The target is a bacterial protein containing a DUF1214 domain, and the sequence shown may be just one domain of it. The site is a surface of strands and adjoining loops that mixes aromatic, aliphatic and polar side chains.

Target sequence: MNVVPEDNDGNTPYTLTIAEKVPVDGFTSITVYNSKGYLEKNSLDAYSINNVTAQKNQDGTVTIHFGGDPSNSNYLPITPGWNYIVRMYQPKKELLEGSWKFPDSKAVK

The binder is an antibody Fv, starting from this design: VH: EVQLLESGPGLVKPSQTLSLTCTVSGGSISNNNIEWSWIRQHPGKGLEWIGYIFYIGITGYNPSLKSRVAMSVDTSKNQFSLTLSSVTAADTAVYYCARAREGSFAFGIWGQGTLVTVSS VL: DIQMTQSPSSLSASVGDRVTIACRASQSVVFRLNWYQQKPGKAPKLLIYAASNLESGVPSRFSGSGSGTDFTLTISSVRPEDFATYFCQQSLDFPYTFGQGTKVDIK

A model of the two together, with the target as the first chain:
């Protein structure tokens, strides 16, 4: 699943909050790409977050921070024209049939 | 330099289980960003992806084979393995292990391949 | 499953010719398209990843282009070592799928 945020100018931060129970038997990963579809090199070597190894919120959800304050947990740098791909490993029936929908990311204004 | 080498019997009888092991050298199998895969090539035909495994044991299989295939990892031996049950002559192929890095999802490293023949 | 269709199935070329190979996906794979070269008795070798990115150590006469459903591998000036079979492969969605291959022979 490829997602192109509406305000992907590289200066507008986004957050994505993933529920504790994504309907997968494996895991979900999020990878950020530049406008050309490449991994953009950065000093943090931060390109992907998965919901198994990520820092969890108190309620068991995971929040990924695209851009903004690099000190935030689960931070991924962004660049002008950025996008991300969601990979869901071992998806369950609810996801395959569309009765459960992967959450949208939200701009931080 | 990371290298992959397939090993296992080259001849398997119909209805039996095909069993192959990929040995990883020059690097560690224990990497969250790597999909370890098996891919096969039938004589005179194209390539068919069999499945992936992550070193933590998470797998995904081609739906065409999923009822007959299992993959496993042994991190202490730096190896991952394939079993394919109830084989027929249609399973005769060259079997490759291959490595794809998350992000690019391209198979940049392949084993040399091993021919498995299913014949009575 | 995303079906990958290559054209032509085979072609003949002389050394120095420009060779183009097409790959079409049954649905959009965005940029998640890879190209491999395979010589007889050898494993496939990655040439191009993410449609247009040249793998390290691959000669600059190889190039890839396209996005969505239509992709092209180009060899600008074919050399003797380029006579091989070429495969495209999508890596957007499982199962990963390969094109049927294009054999490039010497004329």
């Amino acid at each position: 699943m490829n997602v192109v945020p509406e305000d992907n100018d590289g200066n507008t931060p986004y957050t994505l909050t993933i529920a504790e129970k994504v309907p997968v038997d494996g895991f979900t990963s999020i990878t950020v790409y530049n406008s050309k579809g490449y991994l953009e090199k950065n000093s943090l070597d931060a390109y992907s977050i998965n919901n198994v190894t990520a820092q969890k919120n108190q309620d068991g959800t995971v929040t990924i921070h695209f851009g903004g304050d690099p000190s935030n947990s689960n931070y991924l740098p962004i660049t002008p024209g950025w996008n991300y791909i969601v990979r869901m490993y071992q998806p369950k029936k609810e996801l395959l049939e569309g009765s459960w929908k992967f959450p949208d990311s939200k701009a931080v204004k | 330099e990371v290298q992959l080498l397939e090993s296992g019997p080259g001849l398997v009888k119909p209805s039996q289980t095909l069993s192959l092991t990929c040995t990883v050298s020059g690097g560690s199998i224990s990497n969250n960003n790597i999909e370890w895969s098996w891919i096969r090539q039938h004589p005179g035909k194209g390539l068919e992806w069999i499945g992936y495994i992550f070193y933590i044991g998470i797998t995904g299989y081609n739906p065409s084979l999923k009822s007959r295939v299992a993959m496993s990892v042994d991190t202490s031996k730096n190896q991952f393995s394939l079993t394919l049950s109830s084989v027929t002559a249609a399973d005769t192929a060259v079997y490759y292990c291959a490595r794809a890095r998350e992000g690019s999802f391209a198979f940049g490293i392949w084993g040399q391949g091993t021919l498995v023949t299913v014949s009575s | 499953d995303i079906q990958m269709t290559q054209s032509p199935s085979s072609l003949s070329a002389s050394v120095g010719d420009r060779v183009t190979i097409a790959c079409r996906a049954s649905q959009s794979v965005v940029f998640r398209l890879n190209w491999y070269q395979q010589k007889p008795g050898k494993a496939p070798k990655l040439l191009i990843y993410a449609a247009s990115n040249l793998e390290s150590g691959v000669p600059s006469r190889f190039s890839g282009s396209g996005s969505g459903t239509d992709f092209t591998l180009t060899i600008s000036s074919v050399r003797p070592e380029d006579f091989a079979t070429y495969f495209c492969q999508q890596s957007l969605d499982f199962p990963y799928t390969f094109g049927q291959g294009t054999k490039v022979d010497i004329k």

Residues labelled heavy or light belong to the binder, and numbering runs sequentially along each chain rather than by an antibody convention. All structures and outcomes here are computed, not measured, so real binding may differ. Each mutant is made from the best design so far and compared with it.

Does light Phe94→Val improve recognition of the target?

Prediction: No, recognition worsens. In CDR-L3, Phe94 rests against the target's Arg87 and Tyr89. The mutant cannot be placed reliably, but valine plausibly lacks the reach and flat face to cover those side chains. Phe94 stays.

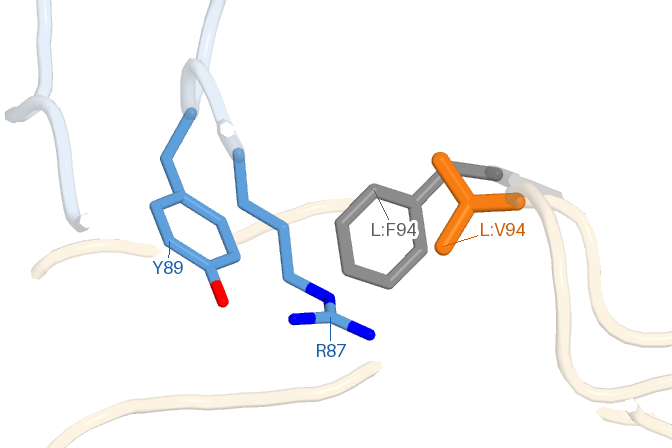
Light Phe94→Val beside target Arg87 and Tyr89, with the old side chain gray, the new one orange and target residues blue. Only one of the repeated predictions is pictured each time, with dashes for its possible hydrogen bonds; the text goes by what most predictions agree on, which may be fewer bonds.

Is the mutant with light Leu92→Arg and Phe94→Ile better, worse or the same for binding?

Prediction: Much worse. Leu92, also in CDR-L3, only grazes the target's Arg87. Arginine there might repel that residue, while isoleucine removes the ring at 94. With no reliable pose, neither mutation can be singled out, and both are dropped.

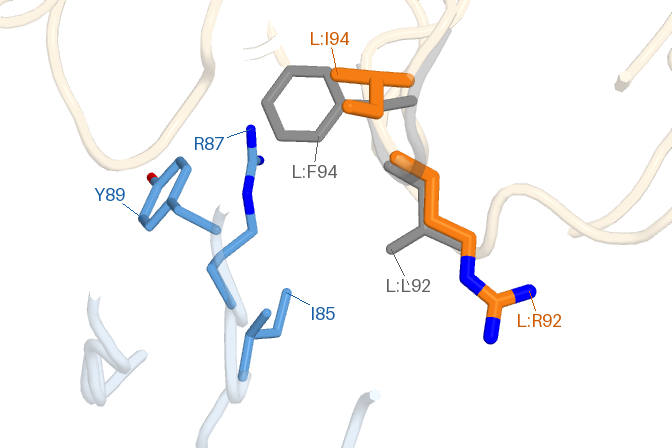
Light Leu92→Arg and Phe94→Ile, laid onto the earlier pose, with target Ile85, Arg87 and Tyr89.

Do heavy Ile58→Val and Thr59→Leu make the association less stable?

Prediction: No, stability is about the same. In CDR-H2, valine keeps isoleucine's contacts with the target's Gly26, Phe27 and Gln90. Leucine loses threonine's side-chain hydrogen bond to Gln90 but keeps the backbone one, suggesting that the hydroxyl is dispensable. Neither mutation is retained.

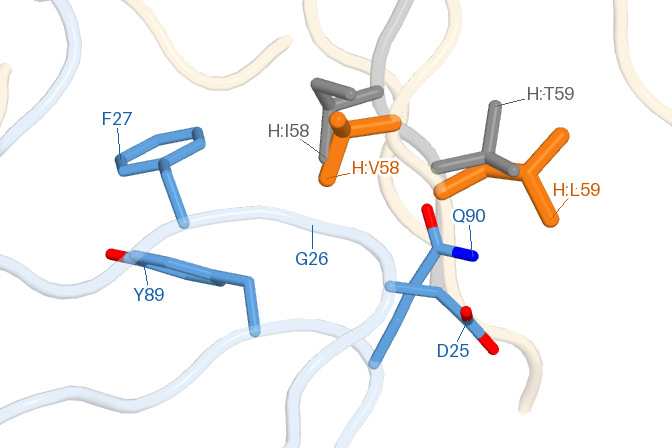
Heavy Ile58→Val and Thr59→Leu near target Gly26, Phe27 and Gln90.

Does the light Leu92→Tyr mutant gain or lose affinity?

Prediction: It gains affinity. Where leucine merely brushed the target's Arg87, tyrosine hydrogen-bonds to the backbone of target Asn2. Its length and polar tip probably supply an anchor that outweighs the accompanying loss of heavy Thr59's side-chain bond to target Gln90. Tyr92 is carried forward.

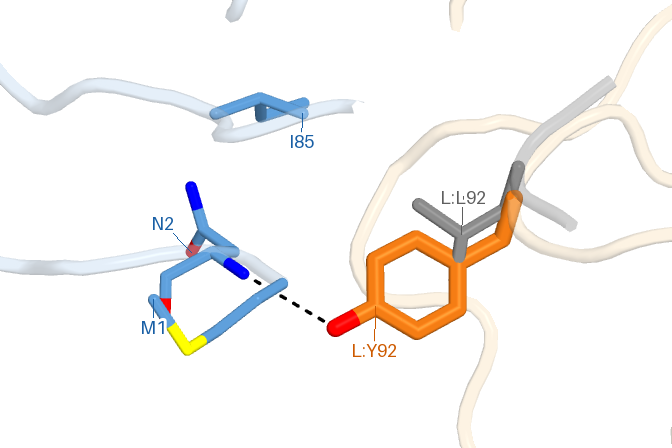
Light Leu92→Tyr with target Met1, Asn2 and Ile85.

What consequence does heavy Asn32→Ser have for binding?

Prediction: Binding becomes weaker. Neither residue at this CDR-H1 position touches the target consistently, so the contacts do not explain the loss. Asn32 stays.

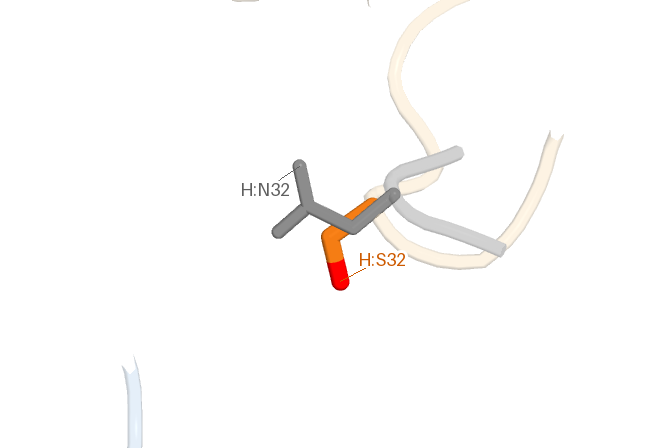
Heavy Asn32→Ser, with no target residue close enough to draw.

What's the verdict on light Tyr92→Leu together with Asp93→Ile?

Prediction: Unfavourable, with weaker binding. Leucine gives up the bond to the target's Asn2 backbone and only skims Ile85 and Arg87. Position 93 has no steady contact either way. Undoing the earlier gain is a likely cause, though Ile93 may contribute. Both are discarded.

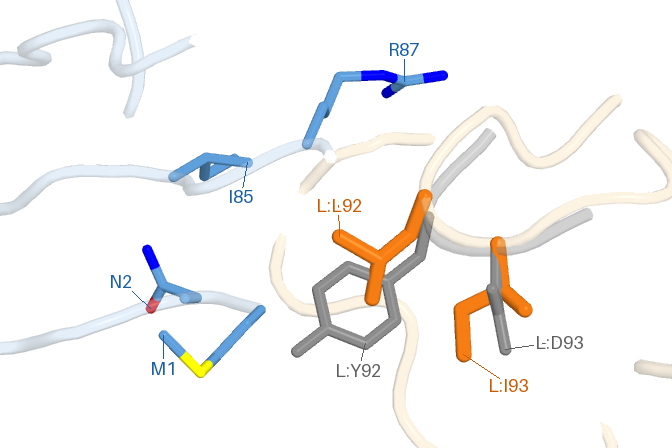
Light Tyr92→Leu and Asp93→Ile near target Asn2, Ile85 and Arg87.

Does light Phe31→Pro improve recognition of the target?

Prediction: No, recognition worsens. In CDR-L1, Phe31 lies against the target's Gly37 and Ile85, whereas proline scarcely reaches target Lys36. The loss of a broad nonpolar surface probably matters, and proline may also constrain the loop. Phe31 stays.

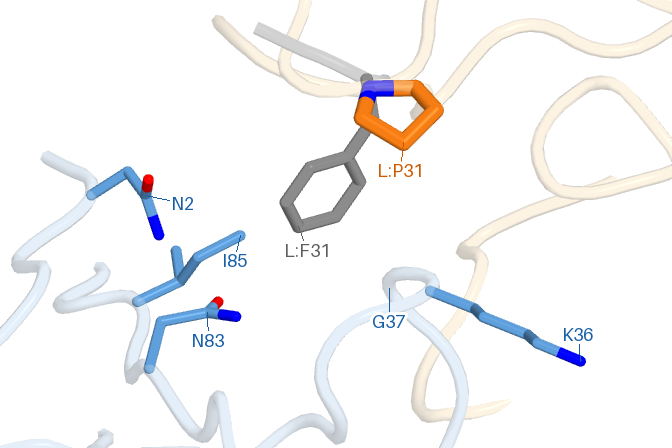
Light Phe31→Pro with target Lys36, Gly37 and Ile85.

Is the light Arg32→Leu mutant better, worse or the same for binding?

Prediction: Better. This CDR-L1 arginine lies against the target's Tyr33 and Ile85 and hydrogen-bonds to the Gly37 backbone. Leucine keeps only the Ile85 contact. A compact hydrophobic group may suit this patch better than a charge that is costly to remove from water. Leu32 is carried forward.

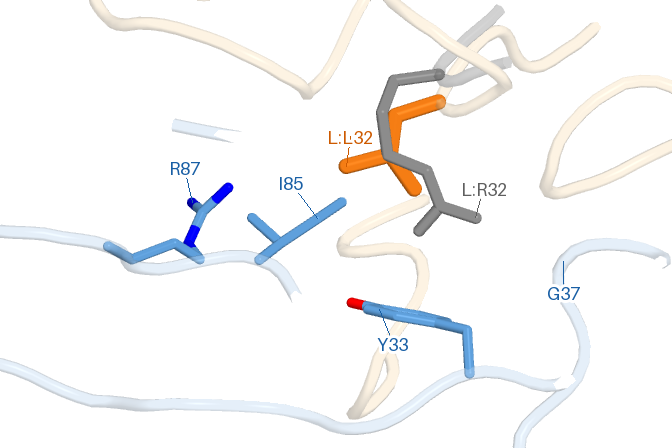
Light Arg32→Leu with target Tyr33, Gly37 and Ile85.

Does light Tyr96→Leu make the association less stable?

Prediction: Yes, far less stable. Tyr96 in CDR-L3 hydrogen-bonds to the target's Arg87, which leucine's side chain cannot do. No dependable pose emerges, so that explanation remains an inference. Tyr96 stays.

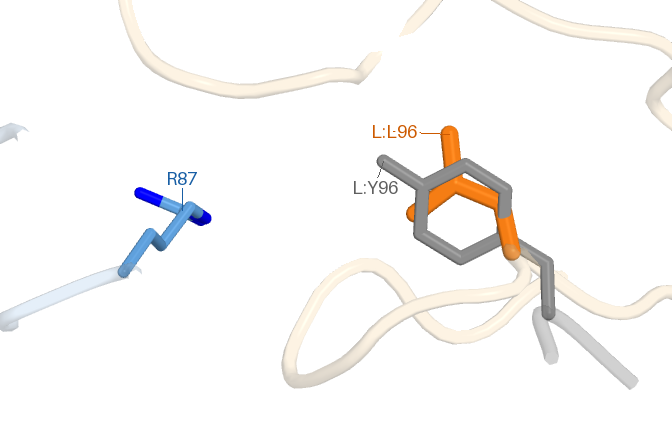
Light Tyr96→Leu beside target Arg87.

Does the heavy Phe105→Pro mutant gain or lose affinity?

Prediction: It loses a great deal. Proline still touches the target's Arg87, as this CDR-H3 phenylalanine did, but heavy Ile58 leaves target Phe27 and light Tyr92 loses its bond to target Asn2. Removing an aromatic face and restricting the backbone may disturb the wider fit. Phe105 stays.

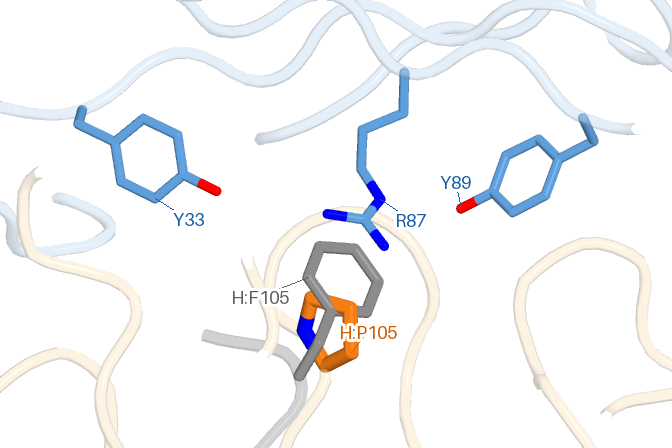
Heavy Phe105→Pro with target Tyr33, Arg87 and Tyr89.

What consequence do heavy Gly108→Asp and light Tyr49→Asn have for binding?

Prediction: Binding becomes stronger. Neither position, 108 in CDR-H3 or 49 in the light framework, contacts the target steadily before or after. Elsewhere, heavy Glu102 gains a hydrogen bond to target Ser48, while light Ala50 settles against target Tyr38 and light Ser52 hydrogen-bonds to it. The effect seems indirect, perhaps through loop positioning, and cannot be credited to either mutation alone. Both are carried forward.

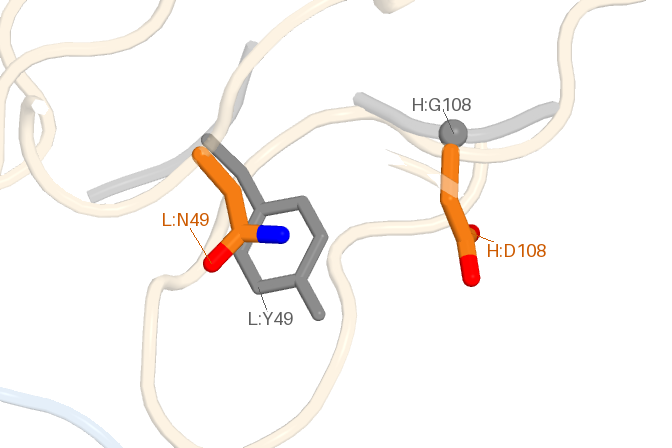
Heavy Gly108→Asp and light Tyr49→Asn, with no target residue close enough to draw.

What's the verdict on heavy Glu35→Gly together with light Phe94→Tyr?

Prediction: Strongly unfavourable, with much weaker binding. Glu35 in CDR-H1 forms a salt bridge with the target's Arg87 and a hydrogen bond to Tyr89, and glycine can replace neither. Tyrosine adds a hydroxyl to the ring resting on target Tyr89. The pose becomes uncertain and the effects cannot be separated. Both are dropped.

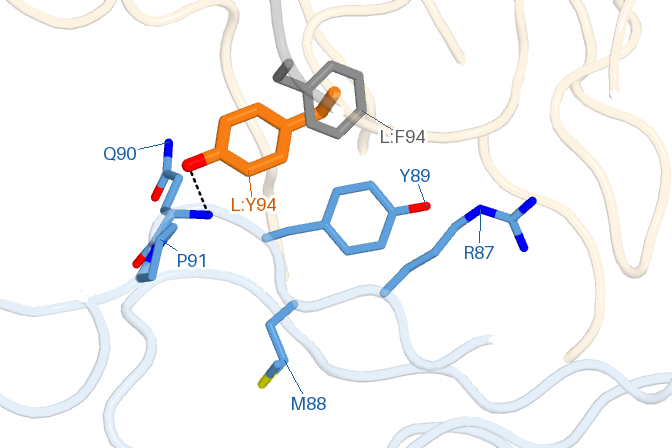
Light Phe94→Tyr near target Arg87, Tyr89 and Gln90.

Does light Phe31→Leu improve recognition of the target?

Prediction: No, recognition worsens sharply. By now Phe31 covers the target's Tyr33, Gly37, Asn83 and Ile85, while leucine meets only Lys36 and Gly37. Hydrophobicity alone seems insufficient without the ring's shape and reach. Phe31 stays.

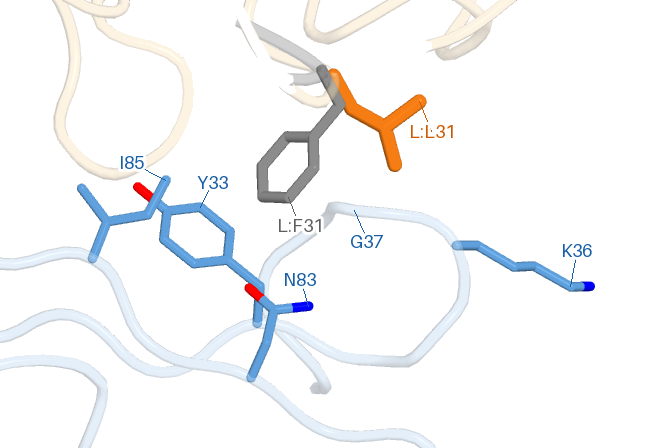
Light Phe31→Leu with target Tyr33, Lys36, Gly37, Asn83 and Ile85.

Is the heavy Glu35→Asn mutant better, worse or the same for binding?

Prediction: Much worse. Shorter and uncharged, asparagine loses glutamate's links to the target's Arg87 and Tyr89. The binder shifts, parting heavy Ile58, Glu102 and Phe105 from target Gln90, Ser48 and Arg87, respectively. New contacts from heavy Gly103 to target Arg87 and light Leu32 to target Tyr33 apparently cannot compensate. This single mutation suggests that Glu35 anchors the pose, and it stays.

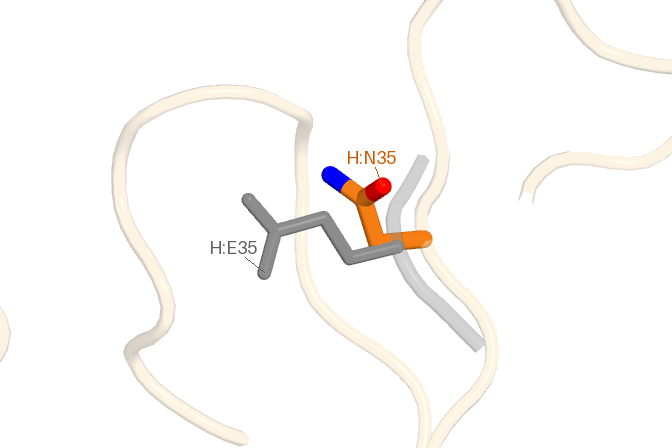
Heavy Glu35→Asn, with the old binder laid onto the new pose and no target residue close enough to draw.

Do heavy Phe105→Tyr and light Tyr92→Leu make the association less stable?

Prediction: No, stability is about the same. Tyr105 keeps a ring against the target's Arg87. Leu92 loses tyrosine's bond to target Asn2 and its packing on Ile85, only grazing Ile85 and Arg87. Tyr105 might offset that loss, or Tyr92 may matter less in this design; the contacts do not settle it. Neither mutation is retained.

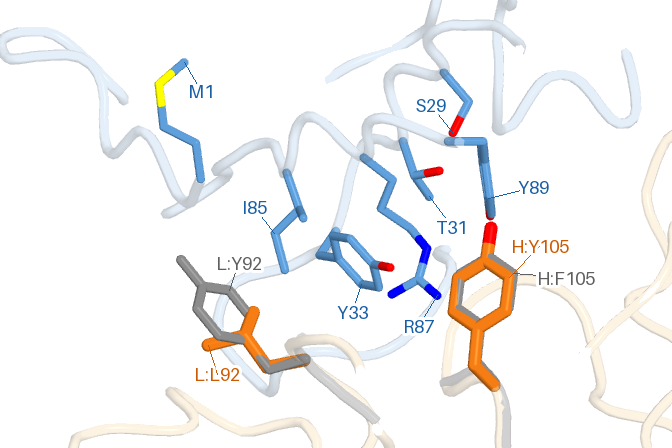
Heavy Phe105→Tyr and light Tyr92→Leu near target Tyr33, Ile85, Arg87 and Tyr89.

Does the light Tyr96→Gln mutant gain or lose affinity?

Prediction: It loses affinity. Glutamine hardly reaches the target's Arg87, so tyrosine's hydrogen bond disappears. Heavy Glu35 and Phe54 lose target Tyr89, and heavy Ile58 loses target Gly26, although heavy Asn32 and Ile56 find new contacts at target Asn50, Val52 and Thr53. Taken with the leucine mutant, this suggests a need for both reach and a polar tip. Tyr96 stays.

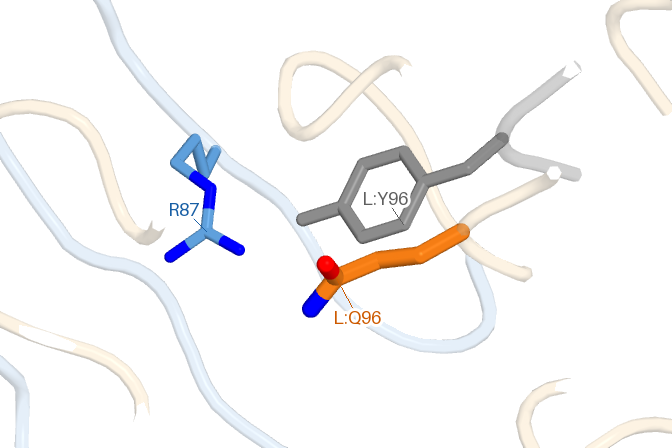
Light Tyr96→Gln beside target Arg87.

What consequence does light Phe31→Trp have for binding?

Prediction: Binding becomes weaker. Tryptophan keeps phenylalanine's contacts, reaches the target's Asn2 and hydrogen-bonds to the Gly37 backbone, but light Leu32 loses target Ile85. The larger ring may crowd its neighbour, so extra contacts need not mean a better fit. Phe31 stays.

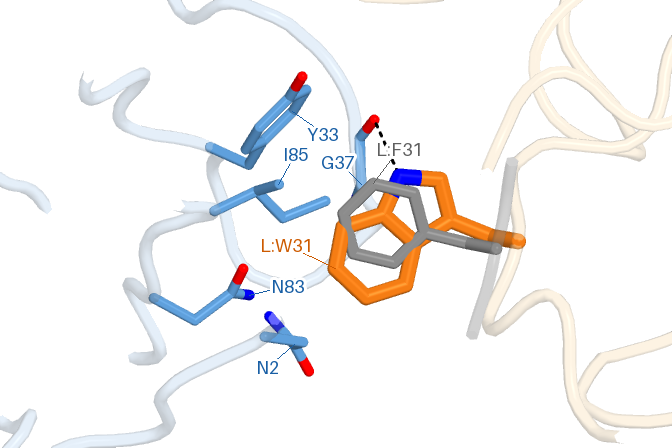
Light Phe31→Trp with target Asn2, Tyr33, Gly37, Asn83 and Ile85.

The best design overall carries light Arg32→Leu, Tyr49→Asn and Leu92→Tyr with heavy Gly108→Asp. It is predicted to bind far better than the starting design, and its interface is modelled with confidence.

Final design: VH: EVQLLESGPGLVKPSQTLSLTCTVSGGSISNNNIEWSWIRQHPGKGLEWIGYIFYIGITGYNPSLKSRVAMSVDTSKNQFSLTLSSVTAADTAVYYCARAREGSFAFDIWGQGTLVTVSS VL: DIQMTQSPSSLSASVGDRVTIACRASQSVVFLLNWYQQKPGKAPKLLINAASNLESGVPSRFSGSGSGTDFTLTISSVRPEDFATYFCQQSYDFPYTFGQGTKVDIK

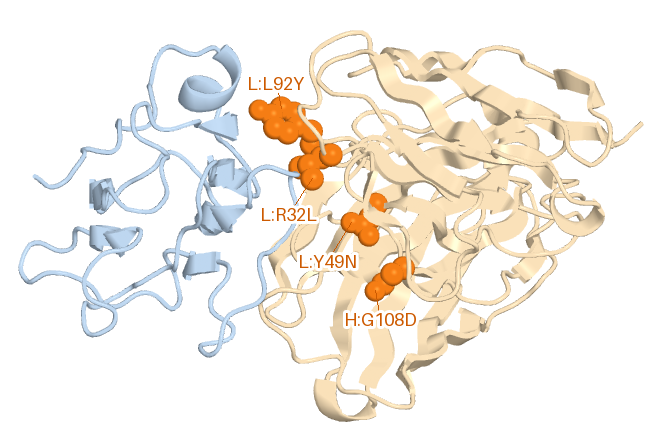
The whole final complex, with the target pale blue, the binder pale orange and side chains that differ from the start as orange spheres.

The predictions favor a binder built around the target's Arg87 and Tyr89: a long acidic side chain at heavy 35, tyrosine's hydrogen bond from light 96, phenylalanine at light 94 and an aromatic ring at heavy 105. Heavy Tyr52 and Phe54 add packing on target Tyr89, while heavy 58 and 59 appear more tolerant of change.

On the patch around the target's Tyr33, Gly37 and Ile85, they favor phenylalanine at light 31 beside a compact hydrophobic leucine at light 32. Tyrosine at light 92 reaches the target's Asn2 backbone, though its benefit may depend on context. Heavy Asp108 and light Asn49 are favored as a pair, apparently by helping other residues meet target Tyr38 and Ser48.

The changes to avoid, on these predictions, are removing the charge at heavy 35, replacing the rings at light 94 or 96 with smaller side chains, putting proline at heavy 105, and shrinking or enlarging light Phe31. Positions without steady target contact also need care, as the predicted loss with heavy Asn32→Ser shows.